Client: The target, a putative cupin domain-containing protein from a viral metagenome, offers strands rich in nonpolar and aromatic side chains, with charged residues close by. How does a helical minibinder cover a greasy surface while accommodating those charges?

Target sequence: MKFEKIHEDNRGEIYLVLDALREGRELTLFTTRNGYARGGCIHRKSGESCVVIKGEIKYWIGDNTPIIMSRGDTCYIEAGVPHYFVALTDETVVMEWGALPEEKKEKYPPSRFIVDIINKRRSGIR

Starting binder sequence: GDDEEVDRLADELVEVLRETKRRFLGPSAVDEEELRSIARSFARARDDPDAARLLSILREFFDEARAALRARQ

The predicted pose of the binder on its target:
């Protein structure tokens, strides 16, 4: 296991926390500033769990009504279900685990398009 | 010195991580040696300002989760 910052941008940081699970599953931490979005992803063969460590998010999971998640709230995202969230507070910290590493890079274009629009508008880039 | 403080912090974090792991990851997902390795990695990251802020947030969360679990007893 190691604690490694694997990405940083104007939204915040992504930390790889654990890669020691025998099935190659990772634990990651995302920091996200108010108004920015993360995700727009789909994991076709694996599910993913998340918990809000700090702050609040609004999470769009599949076609369900989006949910507000506060500190300590958890959710599970079934395999094949596209998902993205928006940070509602300064600062948010979300922990995620369970998805296969090779599936974490696959984008789901309709949701990813929404994420990109949200982030461009929040950063002031059109 | 610093290694002694890291070990002291890591010992505290192991207990918090163990209880939080049981809540989120299940009873057999990560063994004790891995928990201790994780805890030391967190403790050593305290010198990076961004990591230090994140660690402070995680410690607060883990401490509150532990307190909440004990209050249910």
């Amino acid at each position: 296991m190691k604690f490694e910052k694997i990405h940083e941008d104007n939204r915040g940081e992504i930390y790889l926390v654990l890669d020691a699970l025998r099935e190659g599953r990772e634990l990651t931490l995302f920091t996200t500033r108010n108004g920015y979005a993360r995700g727009g992803c789909i994991h076709r063969k694996s599910g993913e769990s998340c918990v809000v460590i700090k702050g609040e998010i609004k999470y769009w999971i599949g076609d369900n009504t989006p949910i507000i998640m506060s500190r300590g709230d958890t959710c599970y995202i079934e395999a094949g279900v596209p998902h993205y969230f928006v940070a509602l507070t300064d600062e948010t910290v979300v922990m995620e685990w369970g998805a296969l590493p090779e599936e974490k890079k696959e984008k789901y274009p309709p949701s990813r398009f929404i994420v990109d629009i949200i982030n461009k508008r929040r950063s002031g880039i059109r | 010195g610093d290694d002694e403080e890291v070990d002291r912090l890591a010992d505290e974090l192991v207990e918090v991580l163990r209880e939080t792991k049981r809540r989120f990851l299940g009873p057999s997902a990560v063994d004790e040696e891995e928990l201790r390795s994780i805890a030391r990695s967190f403790a050593r990251a305290r010198d990076d300002p961004d990591a230090a802020r994140l660690l402070s947030i995680l410690r607060e969360f883990f401490d509150e989760a532990r307190a909440a679990l004990r209050a249910r007893q």

Consultant: We can follow substitutions in the binder step by step, each step building on the running best. All structures and outcomes here are computed predictions, untested by experiment.

Client: Start with L54R. This helix 3 leucine rests against target F3, Y15, L29 and V93.

Consultant: It scores below the starting design, which stays the running best. No reliable pose emerges; a charge probably suits this nonpolar patch poorly.

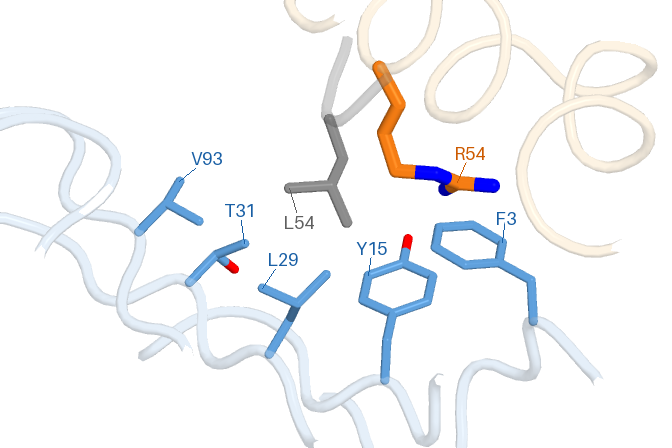
L54R overlaid on the earlier pose near target F3, Y15 and V93, with the old side chain gray, the new orange and target residues blue. Each close-up shows one of several predicted models, with close polar atoms joined by dashes; some don't hold up in repeat predictions, and the text doesn't count them.

Client: What about S37V, D50Y, F61N and E64Y? S37 grazes target M1, and D50 pairs with target K5 near E8 and E13. F61 contacts target I53, R71 and G72, while E64 forms a salt bridge to that arginine.

Consultant: By the model, this variant is less likely to bind, and its placement is uncertain. Losing an aromatic contact and salt bridges could explain that, though no substitution is isolated.

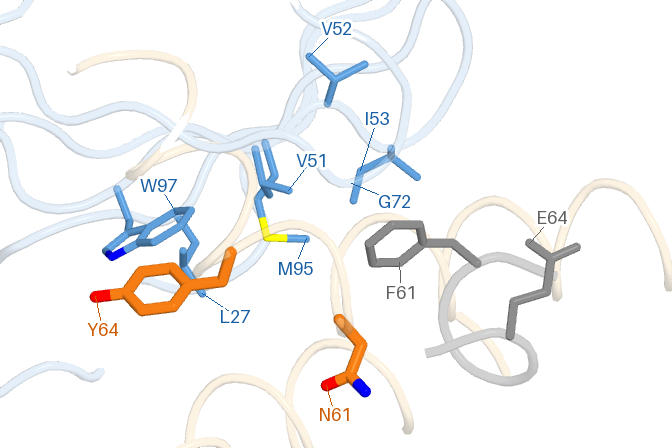
F61N and E64Y overlaid on the earlier pose near target V51, I53 and G72.

Client: And I38W with I57M? I38, on helix 2, touches target M1 and L18; I57, on helix 3, touches target K54 and V93.

Consultant: The pair scores below the start, without a dependable pose. Both residues remain nonpolar, so size or shape may be at fault.

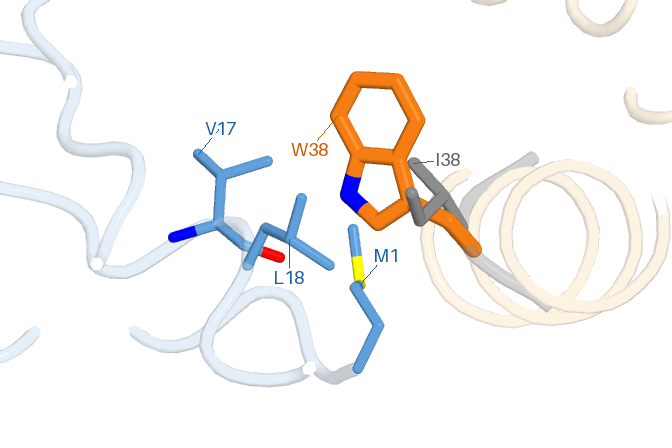
I38W overlaid on the earlier pose beside target M1, V17 and L18.

Client: S41V changes a helix 2 serine lying against target F3. What happens?

Consultant: It scores above the start and becomes the running best. Valine reaches target M1, K2, F3 and V17, suggesting that a compact nonpolar group fits better than a hydroxyl. Elsewhere, binder V30 gains target W97, while binder I38 loses target L18.

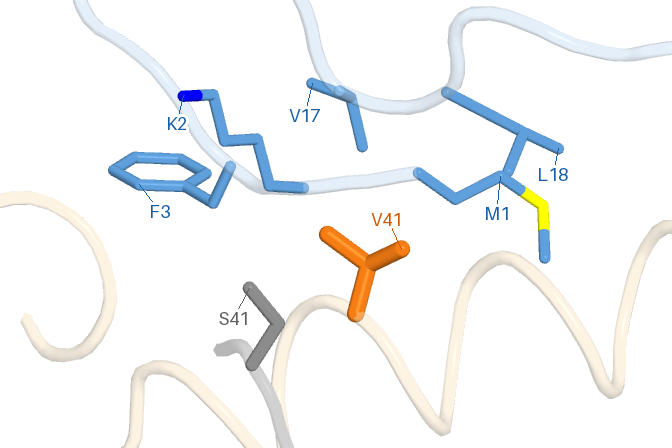
S41V among target M1, K2, F3 and V17.

Client: How do E34D and R53Q fare? E34, on helix 2, touches target L21 and hydrogen bonds to the R22 backbone. R53, on helix 3, pairs with target E13 and E91.

Consultant: They score below the running best, with no trustworthy pose. Aspartate has less reach and glutamine lacks the charge, so either could disrupt these polar contacts.

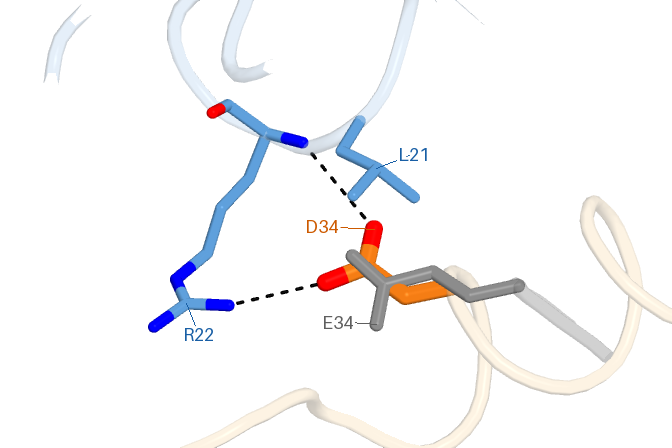
E34D beside target L21 and R22.

Client: What of D48W, at a loop position that only brushes target F3?

Consultant: Binding is far less likely, by the model, and the complex is uncertain. That marginal contact does not explain so large a drop.

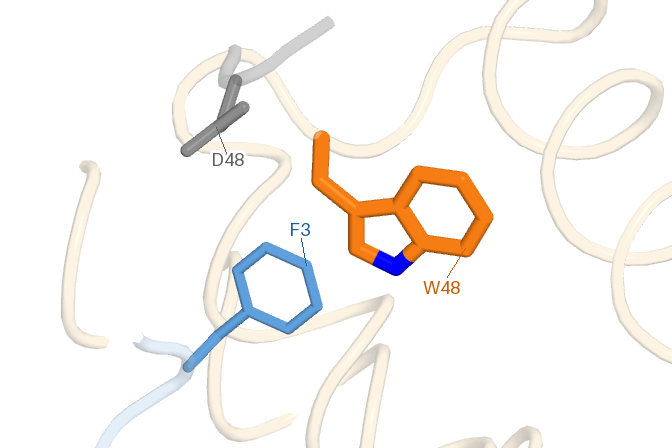
D48W overlaid on the earlier pose near target F3.

Client: Take V41E with R53A. V41 contacts target M1, K2, F3 and V17; R53 has its salt bridges to target E13 and E91.

Consultant: This step scores far below the running best and cannot be placed reliably. A carboxylate against nonpolar residues and the removal of salt bridges are both plausible costs.

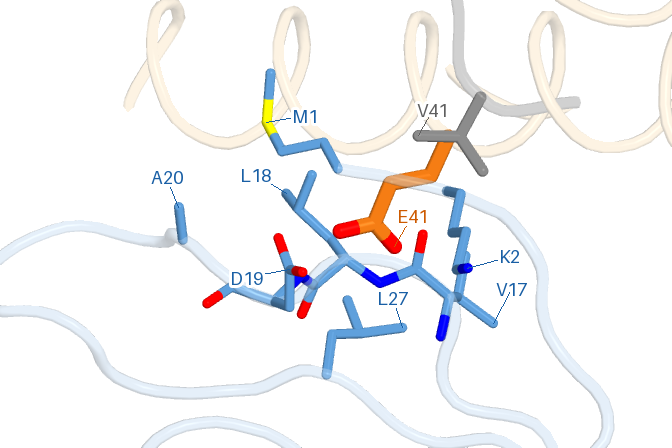
V41E overlaid on the earlier pose near target M1, K2, V17 and L18.

Client: And E64D? This helix 3 glutamate lies against target R71 and pairs with its charge.

Consultant: It scores below the running best, leaving the pose unresolved. Since the charge is unchanged, glutamate's extra methylene probably helps it reach the arginine.

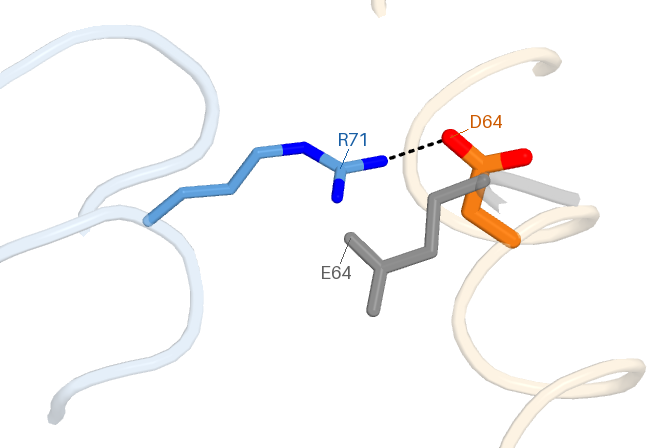
E64D beside target R71.

Client: What about F24A and A51K? F24, on helix 1, now only skims target V51, G72 and T74. A51, in a loop, touches target F3.

Consultant: Together they score far above the running best and are carried forward. A24 meets target S49, while K51 contacts target F3 and Y15 and hydrogen bonds to the F3 backbone. Binder R23 gains target T74 and a hydrogen bond to the G72 backbone, and binder K21 replaces L25 and V30 against target W97. Removing the ring may let helix 1 settle, but the lysine could matter as much.

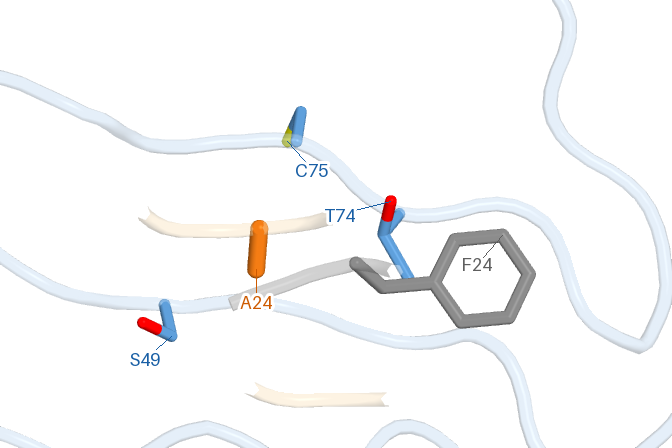
F24A near target S49, T74 and C75, with the old binder overlaid on the new pose.

Client: Consider K21M, I38L, V41W and K51M. K21 touches target W97, I38 target L21 and L27, and V41 target F3. K51 holds target F3 and Y15.

Consultant: The model makes this set far less likely to bind and offers no firm pose. Tryptophan may crowd the interface, and methionine cannot donate lysine's hydrogen bond, but the effects are inseparable.

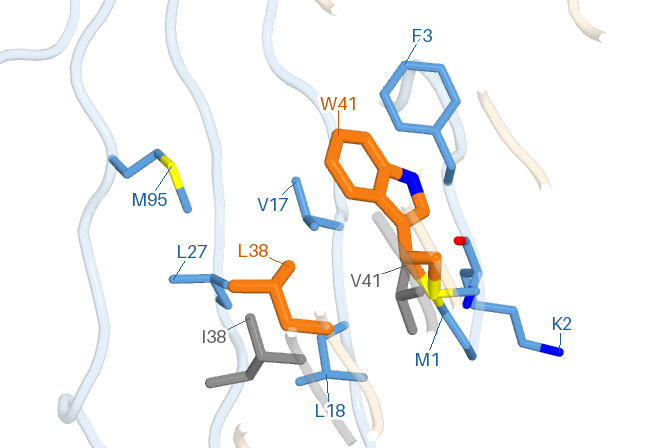
V41W and I38L near target F3, V17, L18 and L27.

Client: And L25I with F42E? Loop residue L25 contacts target Y76; F42, on helix 2, sits against target F3, V17 and M95.

Consultant: They score far below the running best, with no credible placement. I suspect the cost of burying glutamate where a ring sits, although L25I may contribute.

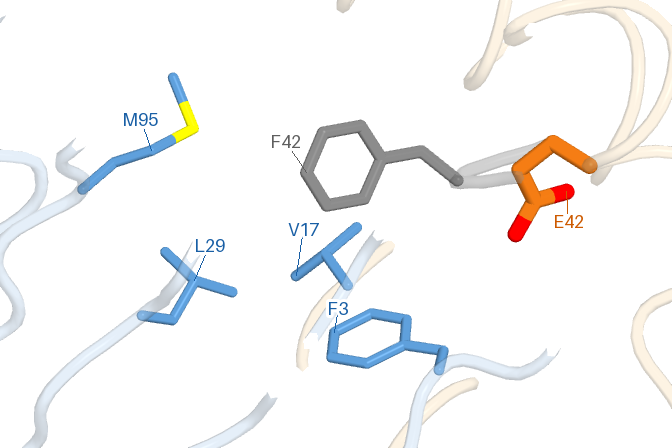
F42E overlaid on the earlier pose among target F3, V17, L29 and M95.

Client: K21E reverses a helix 1 charge lying against target W97. Does that matter?

Consultant: It scores about level with the running best and is not kept. Glutamate still contacts target W97 and adds a hydrogen bond to it, while binder E34 pairs with target R22. Either charge seems acceptable here.

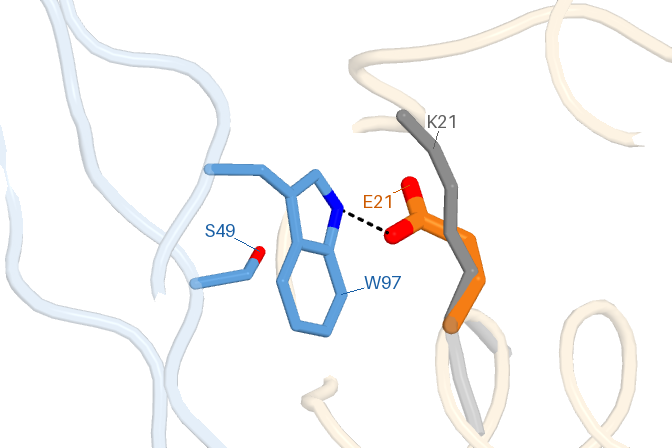
K21E beside target S49 and W97.

Client: How about A24N, where the alanine touches target S49?

Consultant: That scores below the running best. Asparagine contacts target T74 instead; binder R23 loses target G72 and T74, and binder K21 loses target W97. New salt bridges to target R22 apparently do not compensate. Like phenylalanine, asparagine may be too large for helix 1 to sit well.

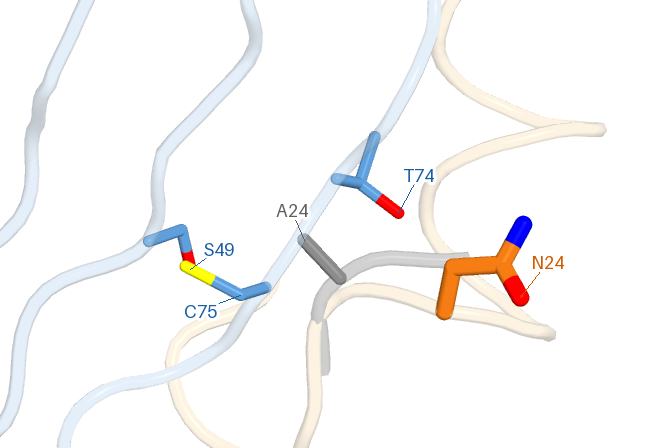
A24N near target S49, T74 and C75.

Client: What does L58P do? This helix 3 leucine meets target F3 and L29.

Consultant: The variant is far less likely to bind, by the model, and lacks a convincing pose. Proline has no backbone amide hydrogen, so it probably distorts the helix besides removing leucine's packing.

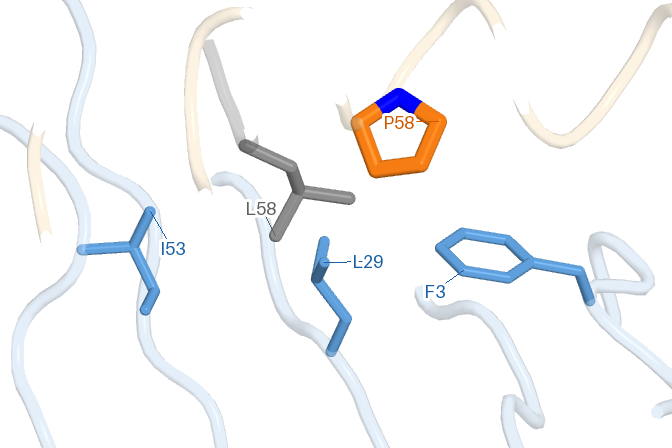
L58P near target F3, L29 and I53.

Client: And I57T with F61Y, both on helix 3? I57 contacts target K54, E91 and V93; F61 contacts target V51, I53 and R71.

Consultant: The pair scores below the running best. The binder shifts, threonine makes no lasting contact, and tyrosine lands on target L29 and V93. Added polarity at either position may disfavor the earlier seating.

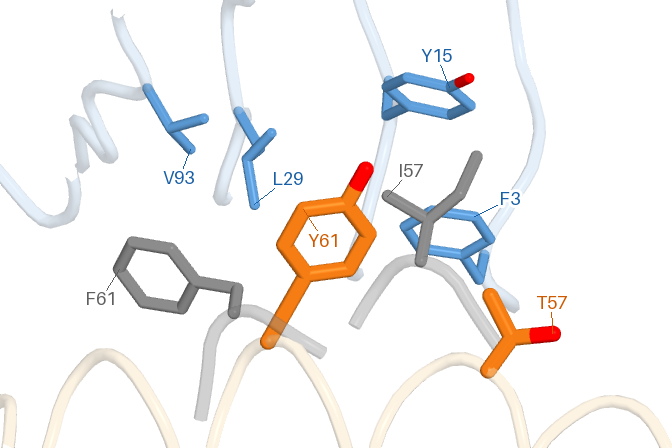
F61Y and I57T near target L29 and V93, with the old binder overlaid on the new pose.

Client: Consider D3E, T20L, L54I and A65Q. Binder D3 and A65 have no stable target contacts. T20, on helix 1, touches target V51 and W97, and L54 touches target F3, Y15 and V93.

Consultant: This set scores above the running best and replaces it. L20 contacts target V51, I54 keeps target Y15 and V93, Q65 grazes target G72, and E3 stays free. Binder F61 also regains target G72. Nonpolar fit may improve, but the contacts single out no cause.

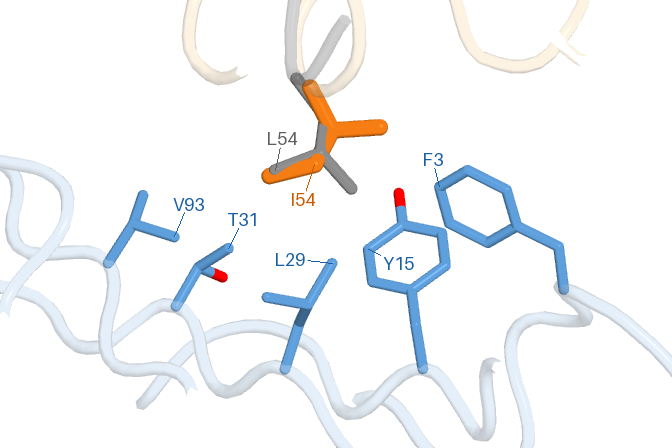
L54I among target F3, Y15, L29 and V93.

Client: What about D31L, V41Y, I54Q and E60Y? D31 brushes target R22, V41 meets target K2, F3 and L18, and I54 meets target Y15 and V93. E60 holds target R71 through packing, a salt bridge and a backbone hydrogen bond.

Consultant: They score far below the running best, with no settled pose. Bulk at binder position 41, polarity at 54 and lost charge at 60 are all possible causes.

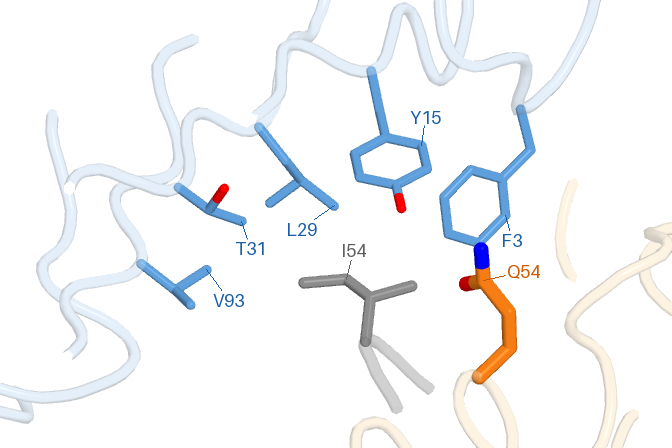
I54Q overlaid on the earlier pose near target F3, Y15 and V93.

Client: And D47N, in a loop with no persistent target contact?

Consultant: By the model, it is about as likely to bind as the running best, which stays. Asparagine makes no lasting contact either. Binder K21 and A24 lose target S49, and binder E60 loses its salt bridge to target R71, suggesting those interactions are dispensable.

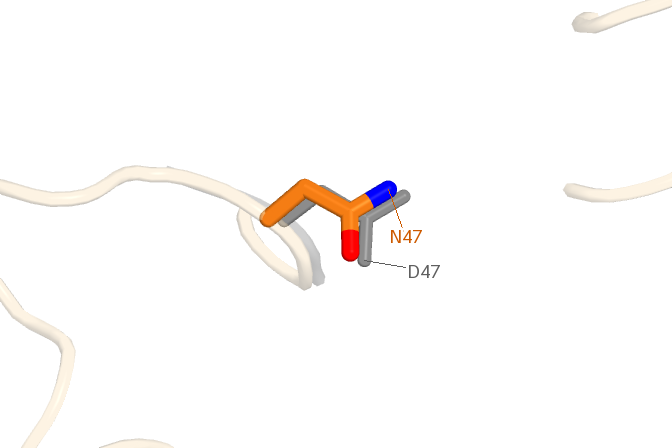
D47N, with no target residue close enough to be drawn.

Client: Which design comes out best overall?

Consultant: The one carrying D3E, T20L, F24A, S41V, A51K, L54I and A65Q. It scores far above the start, with a confidently predicted interface.

Final binder sequence: GDEEEVDRLADELVEVLRELKRRALGPSAVDEEELRSIARVFARARDDPDKARILSILREFFDEQRAALRARQ

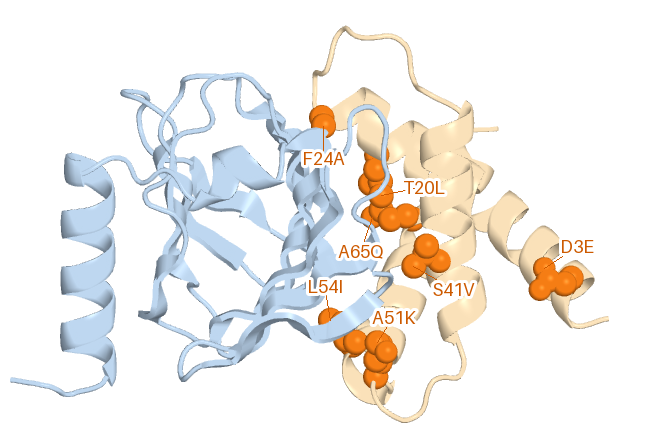
The whole final complex, with the target pale blue, the binder pale orange and side chains that differ from the start as orange spheres.

Client: So what does this target want from a binder?

Consultant: The predictions favor a nonpolar center. Binder V41, F42 and L58 gather around target F3, binder I54 and I57 cover target V93, and binder L20 and F61 meet target V51. That suggests compact valine at 41, branched nonpolar residues at 54, 57 and 58, and phenylalanine at 42 and 61. At 24, small alanine is preferred.

Around that center, they favor long polar side chains. Binder K51 and R23 hydrogen bond to the target backbone, binder R53 pairs with target E91, and glutamate at 64 reaches target R71. Many of these preferences rest on grouped substitutions or contacts alone, so they remain tentative.

The clearest things to avoid in the binder are arginine at 54, proline at 58, asparagine at 24, a shorter acid at 64 and tryptophan at 48. With less certainty, the predictions also favor keeping charge and large rings away from 41, and charge away from 42.